The starting design is a helical minibinder of 81 residues that lays its second and third helices against a HEAT repeat domain-containing protein from Halopiger djelfimassiliensis.

Target: IRDHISEQPPEKAADLYYGLIARGDDAYANRAFPVIAHHPDEKALHALLLCLWYDDPDLVPQALEVLRSLLETKPAFTENDQGFDQRKVLREIGNRIDSSEHPEIRIAAIETLADLEPADPSLVDRDHLIETIESALDDPDEDVRQAAGDALDRLE

Starting binder: MTFFEKFKEEVKEILEKNQDENSLKEFRKIYSKIMDELLDLILEADDEEDLDYYAEEMSDIIGYYYEVFMDVKEQIRRRRQ

A model of the two together, with the target as the first chain:
């Protein structure tokens, strides 16, 4: 059934990919995330945030890239208080630094926050962001510690 | 009864028993089953009205599942402090 998703109309394909990603099905990640990135909406937001909680290294880095794009471009669907809470999104990304079992996810979260150029900079608590990344300077993984240090140098 | 209403009832039953790590596993199991059914219905839909209906059900379920999952995880976190 799912092998023919790309043959469906674009909106139908997007809904199917949202469902697969929201379930944590990583077999379709490489096909799904490009479609999700081109059809962002409120459904995509919840699916992306669930990917962070699944803590799957085949899902999370791509989900972070799409979430970063939403924060940087602020598409029209994000202007509703009920649809897109940018502070909540930033907090969930930061939680990956402290909570993820995978060093590559912790690194991806650090780099996402450090390189973020948000459309609404007033929603970014820079001091809290720096403190969050500083906590990774004591990470048990050497590559995570290096990523944290490099990120703090960029943030000044 | 809609898929969303059925999902909410099953989740409510779990919440009344426990709000712990086992509850999270039960939520994901129920969620996966209902999402499989909806994905099959969306793929097989013959017209746009049915497609839109099932896609909206799926969207509602995703949002509700996220909210409940997050609430239970936060409660577990608070209890460990």
């Amino acid at each position: 059934i799912r092998d023919h998703i790309s043959e469906q109309p674009p909106e139908k394909a997007a809904d199917l990919y949202y469902g697969l990603i929201a379930r944590g099905d990583d077999a379709y990640a490489n096909r799904a995330f490009p479609v999700i990135a081109h059809h962002p909406d409120e459904k995509a937001l919840h699916a992306l945030l669930l990917c962070l909680w699944y803590d799957d290294p085949d899902l999370v880095p791509q989900a972070l890239e799409v979430l970063r794009s939403l924060l940087e471009t602020k598409p029209a669907f994000t202007e509703n208080d009920q649809g897109f809470d940018q502070r909540k999104v930033l907090r969930e990304i930061g939680n990956r630094i402290d909570s993820s079992e995978h060093p590559e996810i912790r690194i991806a979260a650090i780099e996402t926050l450090a390189d973020l150029e948000p459309a609404d900079p007033s929603l970014v608590d820079r001091d809290h962001l720096i403190e969050t990344i500083e906590s990774a300077l004591d990470d048990p993984d050497e590559d995570v510690r290096q990523a944290a240090g490099d990120a703090l140098d960029r943030l000044e | 009864m809609t898929f969303f209403e059925k999902f909410k009832e099953e989740v409510k039953e779990i919440l009344e028993k426990n709000q712990d790590e086992n509850s999270l596993k039960e939520f994901r199991k129920i969620y996966s089953k209902i999402m499989d059914e909806l994905l099959d219905l969306i793929l097989e839909a013959d017209d746009e009205e049915d497609l839109d209906y099932y896609a909206e059900e799926m969207s509602d379920i995703i949002g509700y599942y996220y909210e409940v999952f997050m609430d239970v995880k936060e409660q577990i976190r608070r209890r460990r402090q």

Binder helix 2 runs along the target's L16, G19, L20, A22 and R23, with binder D36 forming a salt bridge to R23. Helix 3 stretches from the target's K12 past H46 to L50 and W53. All structures and outcomes here are model predictions, untested by experiment. Each round changes the parent, the best binder so far.

## Round 1: position 69

What does F69->M do on helix 3? It is predicted to improve binding, and becomes the parent. Phenylalanine only grazes the target's W53, whereas methionine rests against both L50 and W53. Its flexibility probably helps it fit this hydrophobic patch.

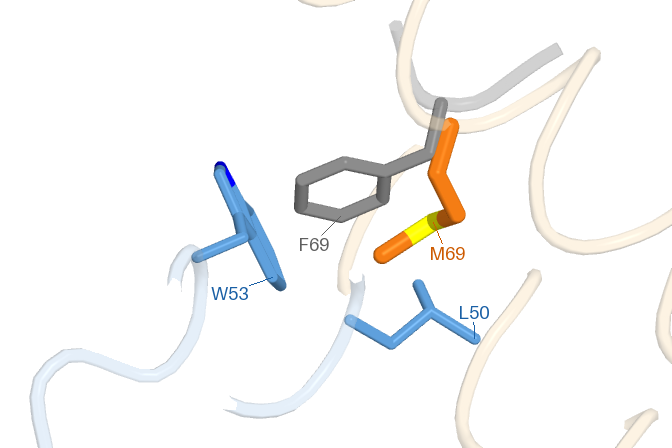
F69->M beside target L50 and W53, with the old side chain gray, the new one orange and the target's residues blue. Only one of the repeated predictions is pictured each time, with dashes for its possible hydrogen bonds; only those that persist from model to model count as bonds in the text.

## Round 2: both helices

How does L43->F/I62->V/Y65->T/M69->F fare? By the model, it is far less likely to bind. The pose shifts, and binder residue 43 moves from the target's I1 and Q8 to I5, L20 and Y28. On helix 3, V62 trades target H46 for A47, T65 loses tyrosine's hydrogen bond to Y54, and F69 loses L50. No single change can be blamed.

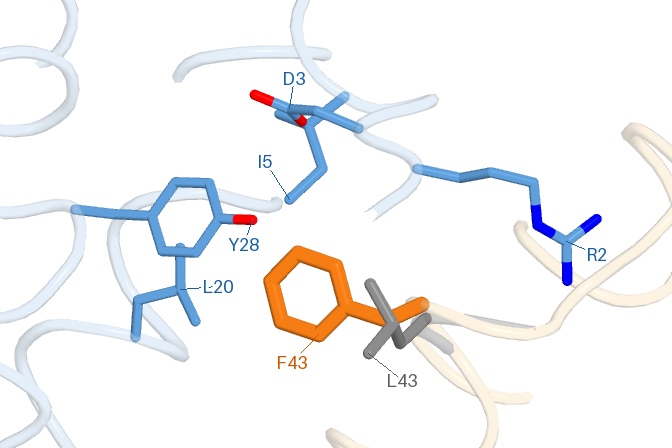
L43->F near target I5, L20 and Y28, with the old binder overlaid on the new pose.

## Round 3: position 32

Is there room for S32->Y on helix 2? Binding is predicted to suffer greatly. Serine hardly meets the target's R23, while tyrosine lies against it and hydrogen-bonds to its backbone. But the pose shifts, and binder R28 and Y31 lose their bonds to the target's backbone, suggesting that the ring displaces its neighbors.

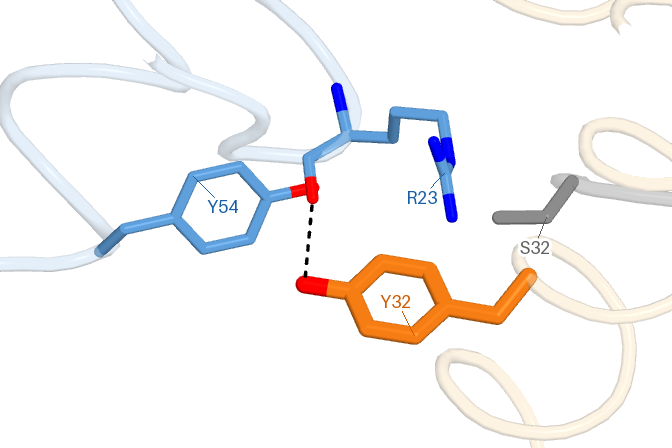
S32->Y beside target R23 and Y54.

## Round 4: position 43

What about L43->H, near the end of helix 2? This is predicted to impair binding. Histidine meets the target's H4 instead of I1 and Q8. Binder D36 also loses a salt bridge to target R2, and binder L39 leaves L16, so the cost may lie in the surrounding fit.

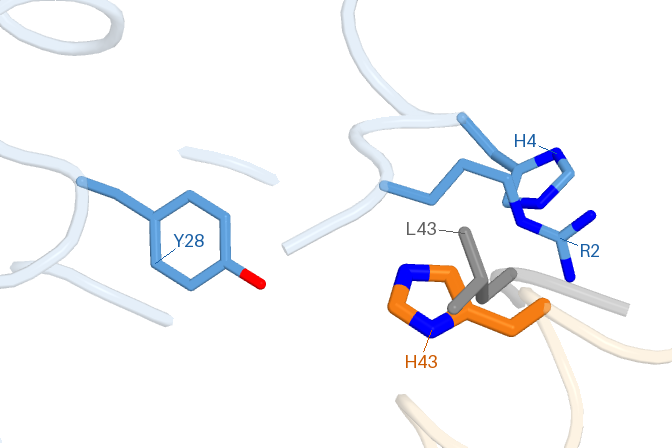
L43->H near target R2, H4 and Y28, with the old binder overlaid on the new pose.

## Round 5: position 66

Can helix 3 take Y66->I? The model makes this variant less likely to bind. Tyrosine covers the target's H46, L49 and L50. In a shifted pose, isoleucine keeps H46 but otherwise meets A22 and K43. The shorter, branched side chain probably cannot span the same surface.

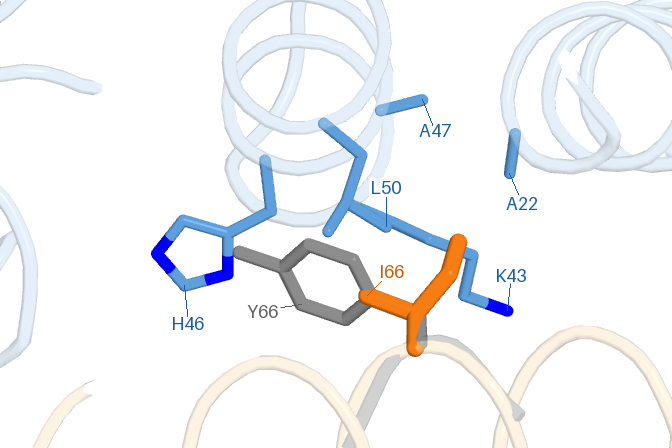
Y66->I near target A22, K43, H46 and L50, with the old binder overlaid on the new pose.

## Round 6: position 28

What follows from R28->K on helix 2? Predicted binding improves, and the change is carried forward. Arginine hydrogen-bonds to the backbone of target R23 and leans on Y54, while lysine makes no lasting contact. However, binder M35 and D36 now settle against R23, and binder Y31 switches its backbone hydrogen bond from G19 to A22. The benefit may come through these neighbors.

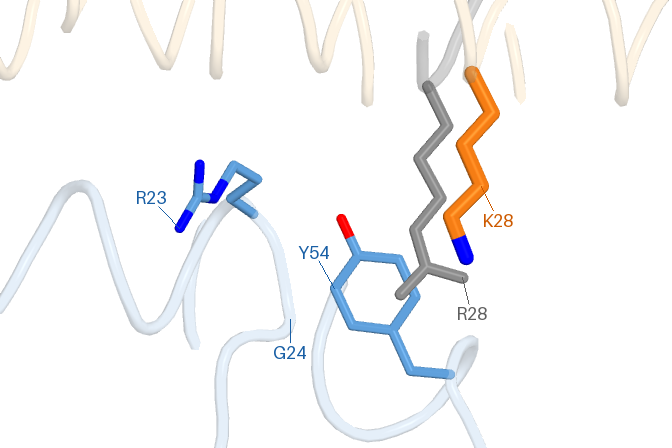
R28->K near target R23, G24 and Y54.

## Round 7: both helices

How does D36->E/E44->S/M58->S/K73->L compare? It is predicted to impair binding. The binder's longer E36 forms salt bridges with target R2 as well as R23, residue 44 contributes little either way, and L73 keeps lysine's contact with W53. S58 loses methionine's hold on target D15 and G19, a plausible cost that this round does not isolate.

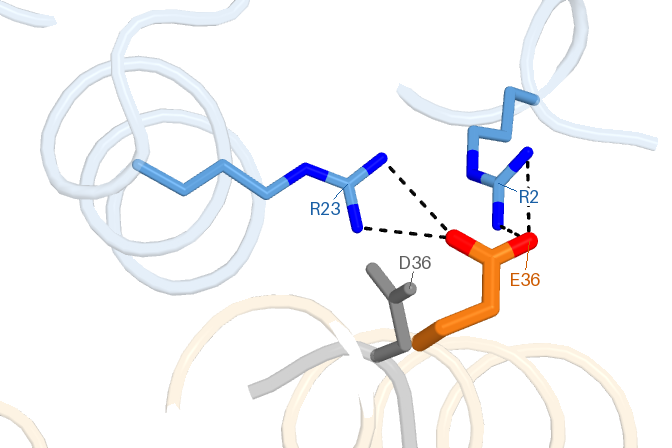
D36->E beside target R2 and R23.

## Round 8: position 58

What does M58->A do alone on helix 3? It leaves the design much less likely to bind, by the model. Like serine, alanine fails to reach the target's D15 and G19, and binder M35 and D36 also pack less against R23. Glycine has no side chain, so the surface around G19 probably needs bulk from the binder.

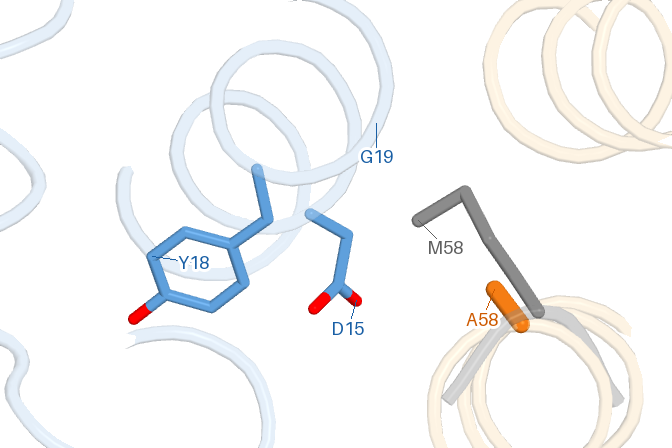
M58->A near target D15, Y18 and G19.

## Round 9: position 39

What happens with L39->G on helix 2? Predicted binding is about unchanged, and the parent stays. Leucine lies on the target's L16 and G19, whereas glycine only brushes L20 and R23. The pose shifts, bringing binder L51 onto L16 and binder L43 onto Y28, which may compensate.

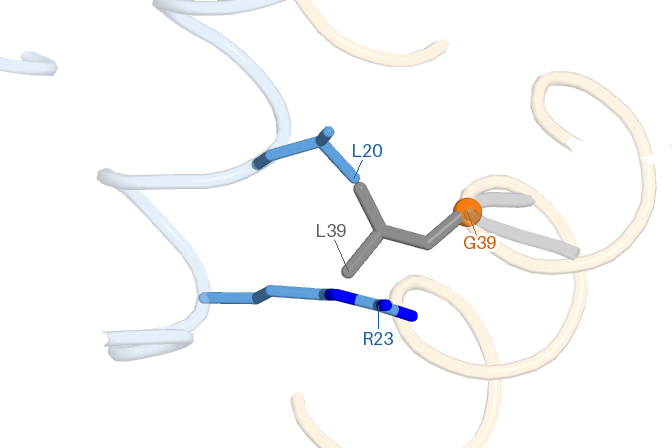
L39->G near target L20 and R23, with the old binder overlaid on the new pose.

## Round 10: helix 2 and its loop

Where does Y31->I/D40->I/I42->V/A45->D lead? The model predicts severely impaired binding. Binder I31 loses tyrosine's packing and backbone hydrogen bond at target A22, and I40 finds no steady partner. V42 and the loop's D45 lose backbone hydrogen bonds to target K12, though V42 gains one to H4. Several anchors go together, so their costs cannot be separated.

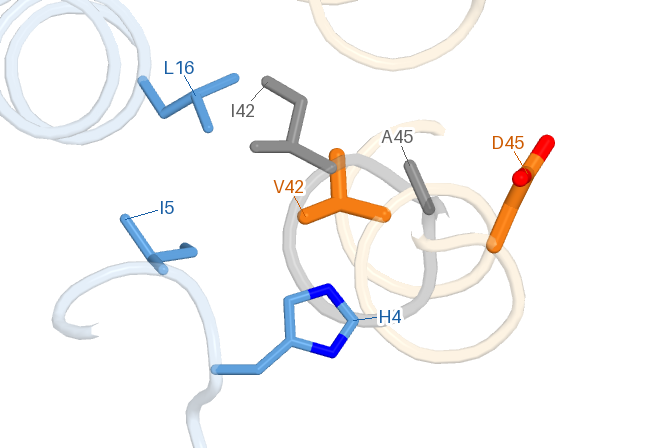
I42->V/A45->D near target H4, I5 and L16, with the old binder overlaid on the new pose.

## Round 11: both helices

What comes of D36->W/L39->Q/M70->N? This variant is far less likely to bind, by the model, which cannot place it reliably. It removes the binder's acidic partner for target R23 and puts polar groups where the parent meets L16, G19, W53 and K88. Those losses could matter, but the uncertain structure cannot confirm it.

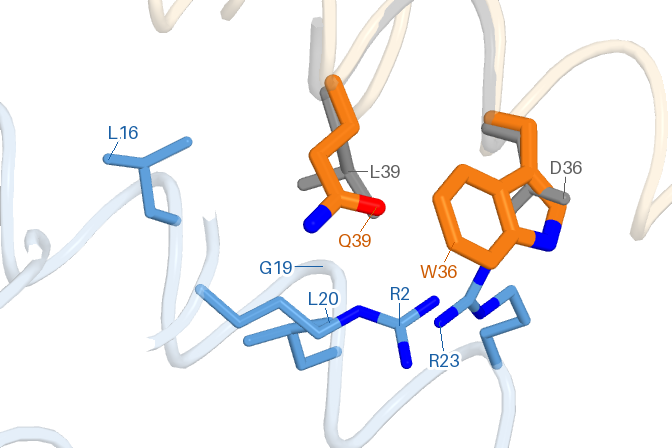
D36->W/L39->Q near target L16, G19 and R23, with the variant overlaid on the parent's pose.

## Round 12: along helix 3

What is the effect of M58->L/I62->F/R80->K? The set is predicted to improve binding and becomes the parent. In a shifted pose, binder L58 keeps target G19 and exchanges D15 for L16 and Y18. F62 retains isoleucine's contacts with target Y18, A22 and H46, and adds K43, A47 and L50. Residue 80 stays off the interface. Fuller hydrophobic packing is a likely explanation, though no change is tested alone.

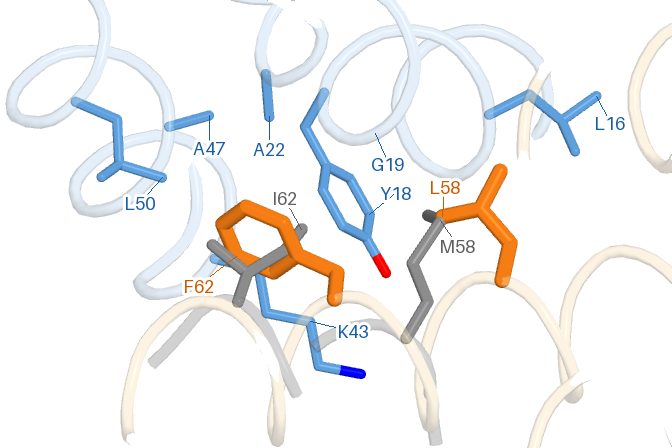
M58->L/I62->F among target L16, Y18, G19, A22, K43, A47 and L50.

## Round 13: both helices

How does the new parent take Y31->H/L43->V/K73->E? Predicted binding is greatly impaired, and no trustworthy pose emerges. In the parent, Y31 hydrogen-bonds to the backbone of target G19 and covers A22 and R23, L43 meets I5, and K73 lies on W53. Shorter side chains might miss these partners, but the cause remains unresolved.

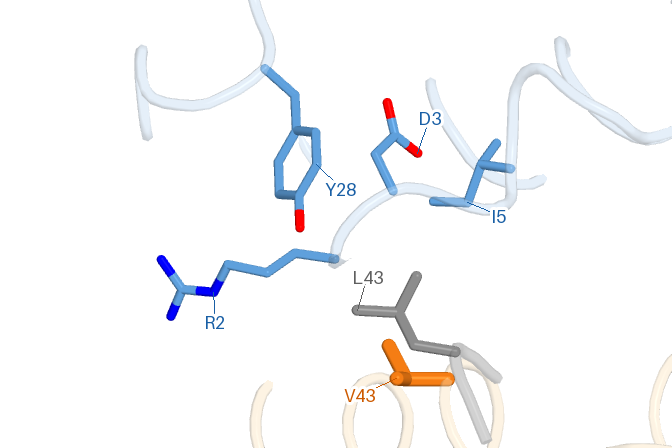
L43->V near target R2, I5 and Y28.

## Round 14: both helices

What does L39->K/F62->I/Y65->N bring? By the model, binding becomes much less likely. Binder K39 gives up target Y28 but gains a salt bridge to D25, and N65 preserves tyrosine's contacts with L50 and Y54. I62 loses target A22, K43 and L50, making the missing ring a reasonable suspect.

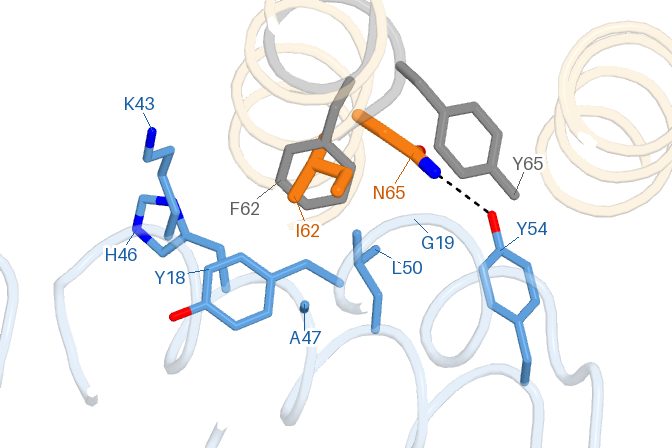
F62->I/Y65->N near target Y18, H46, A47, L50 and Y54.

## Round 15: both helices

And L24->E/K28->Y/F62->L? This combination is predicted to impair binding sharply. Binder E24 loses leucine's contact with target W53, although the new tyrosine hydrogen-bonds to the backbone of R23. Binder L62 retains only A22 and A47. Again a smaller residue 62 accompanies a large setback, with other changes possibly contributing.

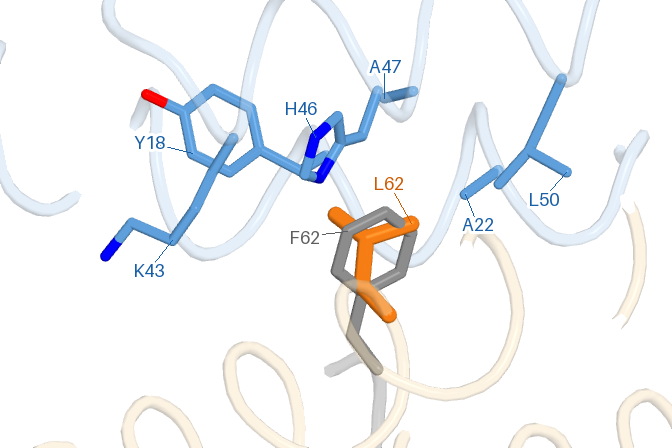
F62->L among target Y18, A22, K43, H46, A47 and L50.

## Round 16: both helices

How does L24->W/L43->K/M70->L turn out? The design is less likely to bind, by the model. Binder W24 adds target Y54 to its W53 contact, and residue 70 remains marginal. The new lysine trades packing on target I5 for a hydrogen bond to Y28. Its positive charge may sit poorly near target R2, and binder E48 also loses a salt bridge to K12.

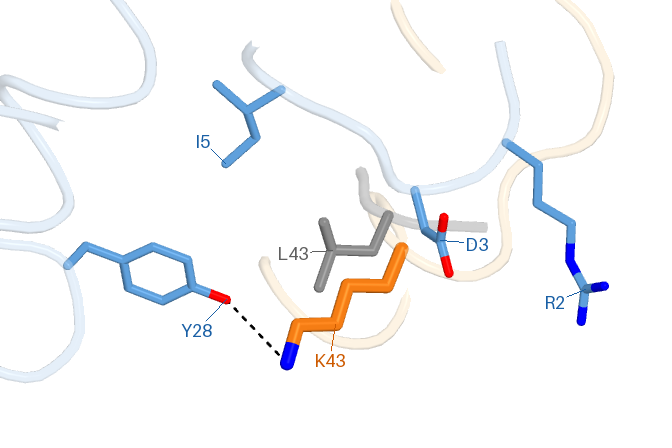
L43->K near target R2, I5 and Y28.

## Round 17: both helices

What results from L43->E/L58->I/M69->F/K73->L? Binding is predicted to improve, and these changes are kept. Binder E43 leaves target I5, hydrogen-bonds to Y28 and makes a backbone hydrogen bond with R2, whose charge may suit an acidic neighbor. I58 holds target L16 and Y18 but loses G19, and L73 stays on W53. Unlike in the starting design, F69 reaches target L50, W53 and Y54. Binder R77 also gains a salt bridge to E92. The credit belongs to the set.

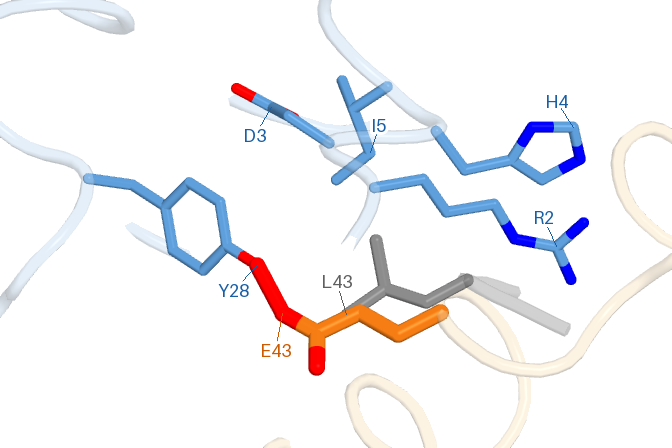
L43->E near target R2, H4, I5 and Y28.

## What the target wants

Round 17 gives the best design, with a confidently modelled interface and predicted binding far better than the start's.

Final binder: MTFFEKFKEEVKEILEKNQDENSLKEFKKIYSKIMDELLDLIEEADDEEDLDYYAEEISDIFGYYYEVFMDVLEQIRRRKQ

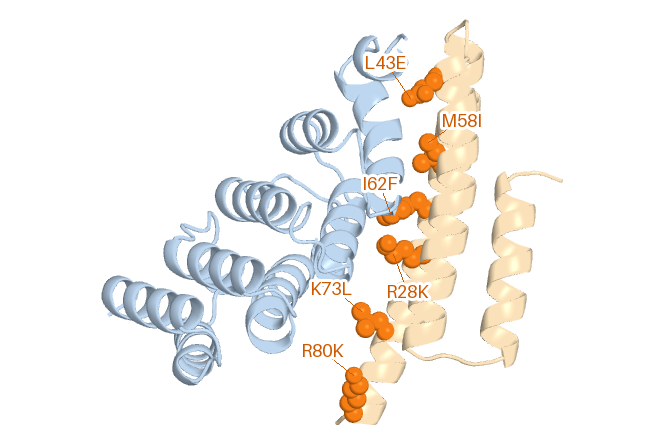
The final complex, with the target pale blue, the binder pale orange and side chains that differ from the start as orange spheres.

On binder helix 3, the predictions favor broad hydrophobic coverage: a sizable aliphatic residue at 58 against target L16 and Y18, phenylalanine at 62 between A22 and H46, and tyrosines at 65 and 66 around L50. Position 69 should reach both L50 and W53, using methionine or phenylalanine depending on its surroundings.

On helix 2, they favor tyrosine at 31, serine at 32 and aspartate at 36 around target R23, with lysine over arginine at 28. Glutamate at 43 suits target R2 and Y28, at least alongside its companion changes.

The predictions argue against shrinking 58 to alanine or placing tyrosine at 32, histidine at 43 or isoleucine at 66. They also suggest keeping the rings at 31 and 62, though that evidence comes only from combined changes. An added hydrogen bond or salt bridge may not pay if neighboring contacts are lost.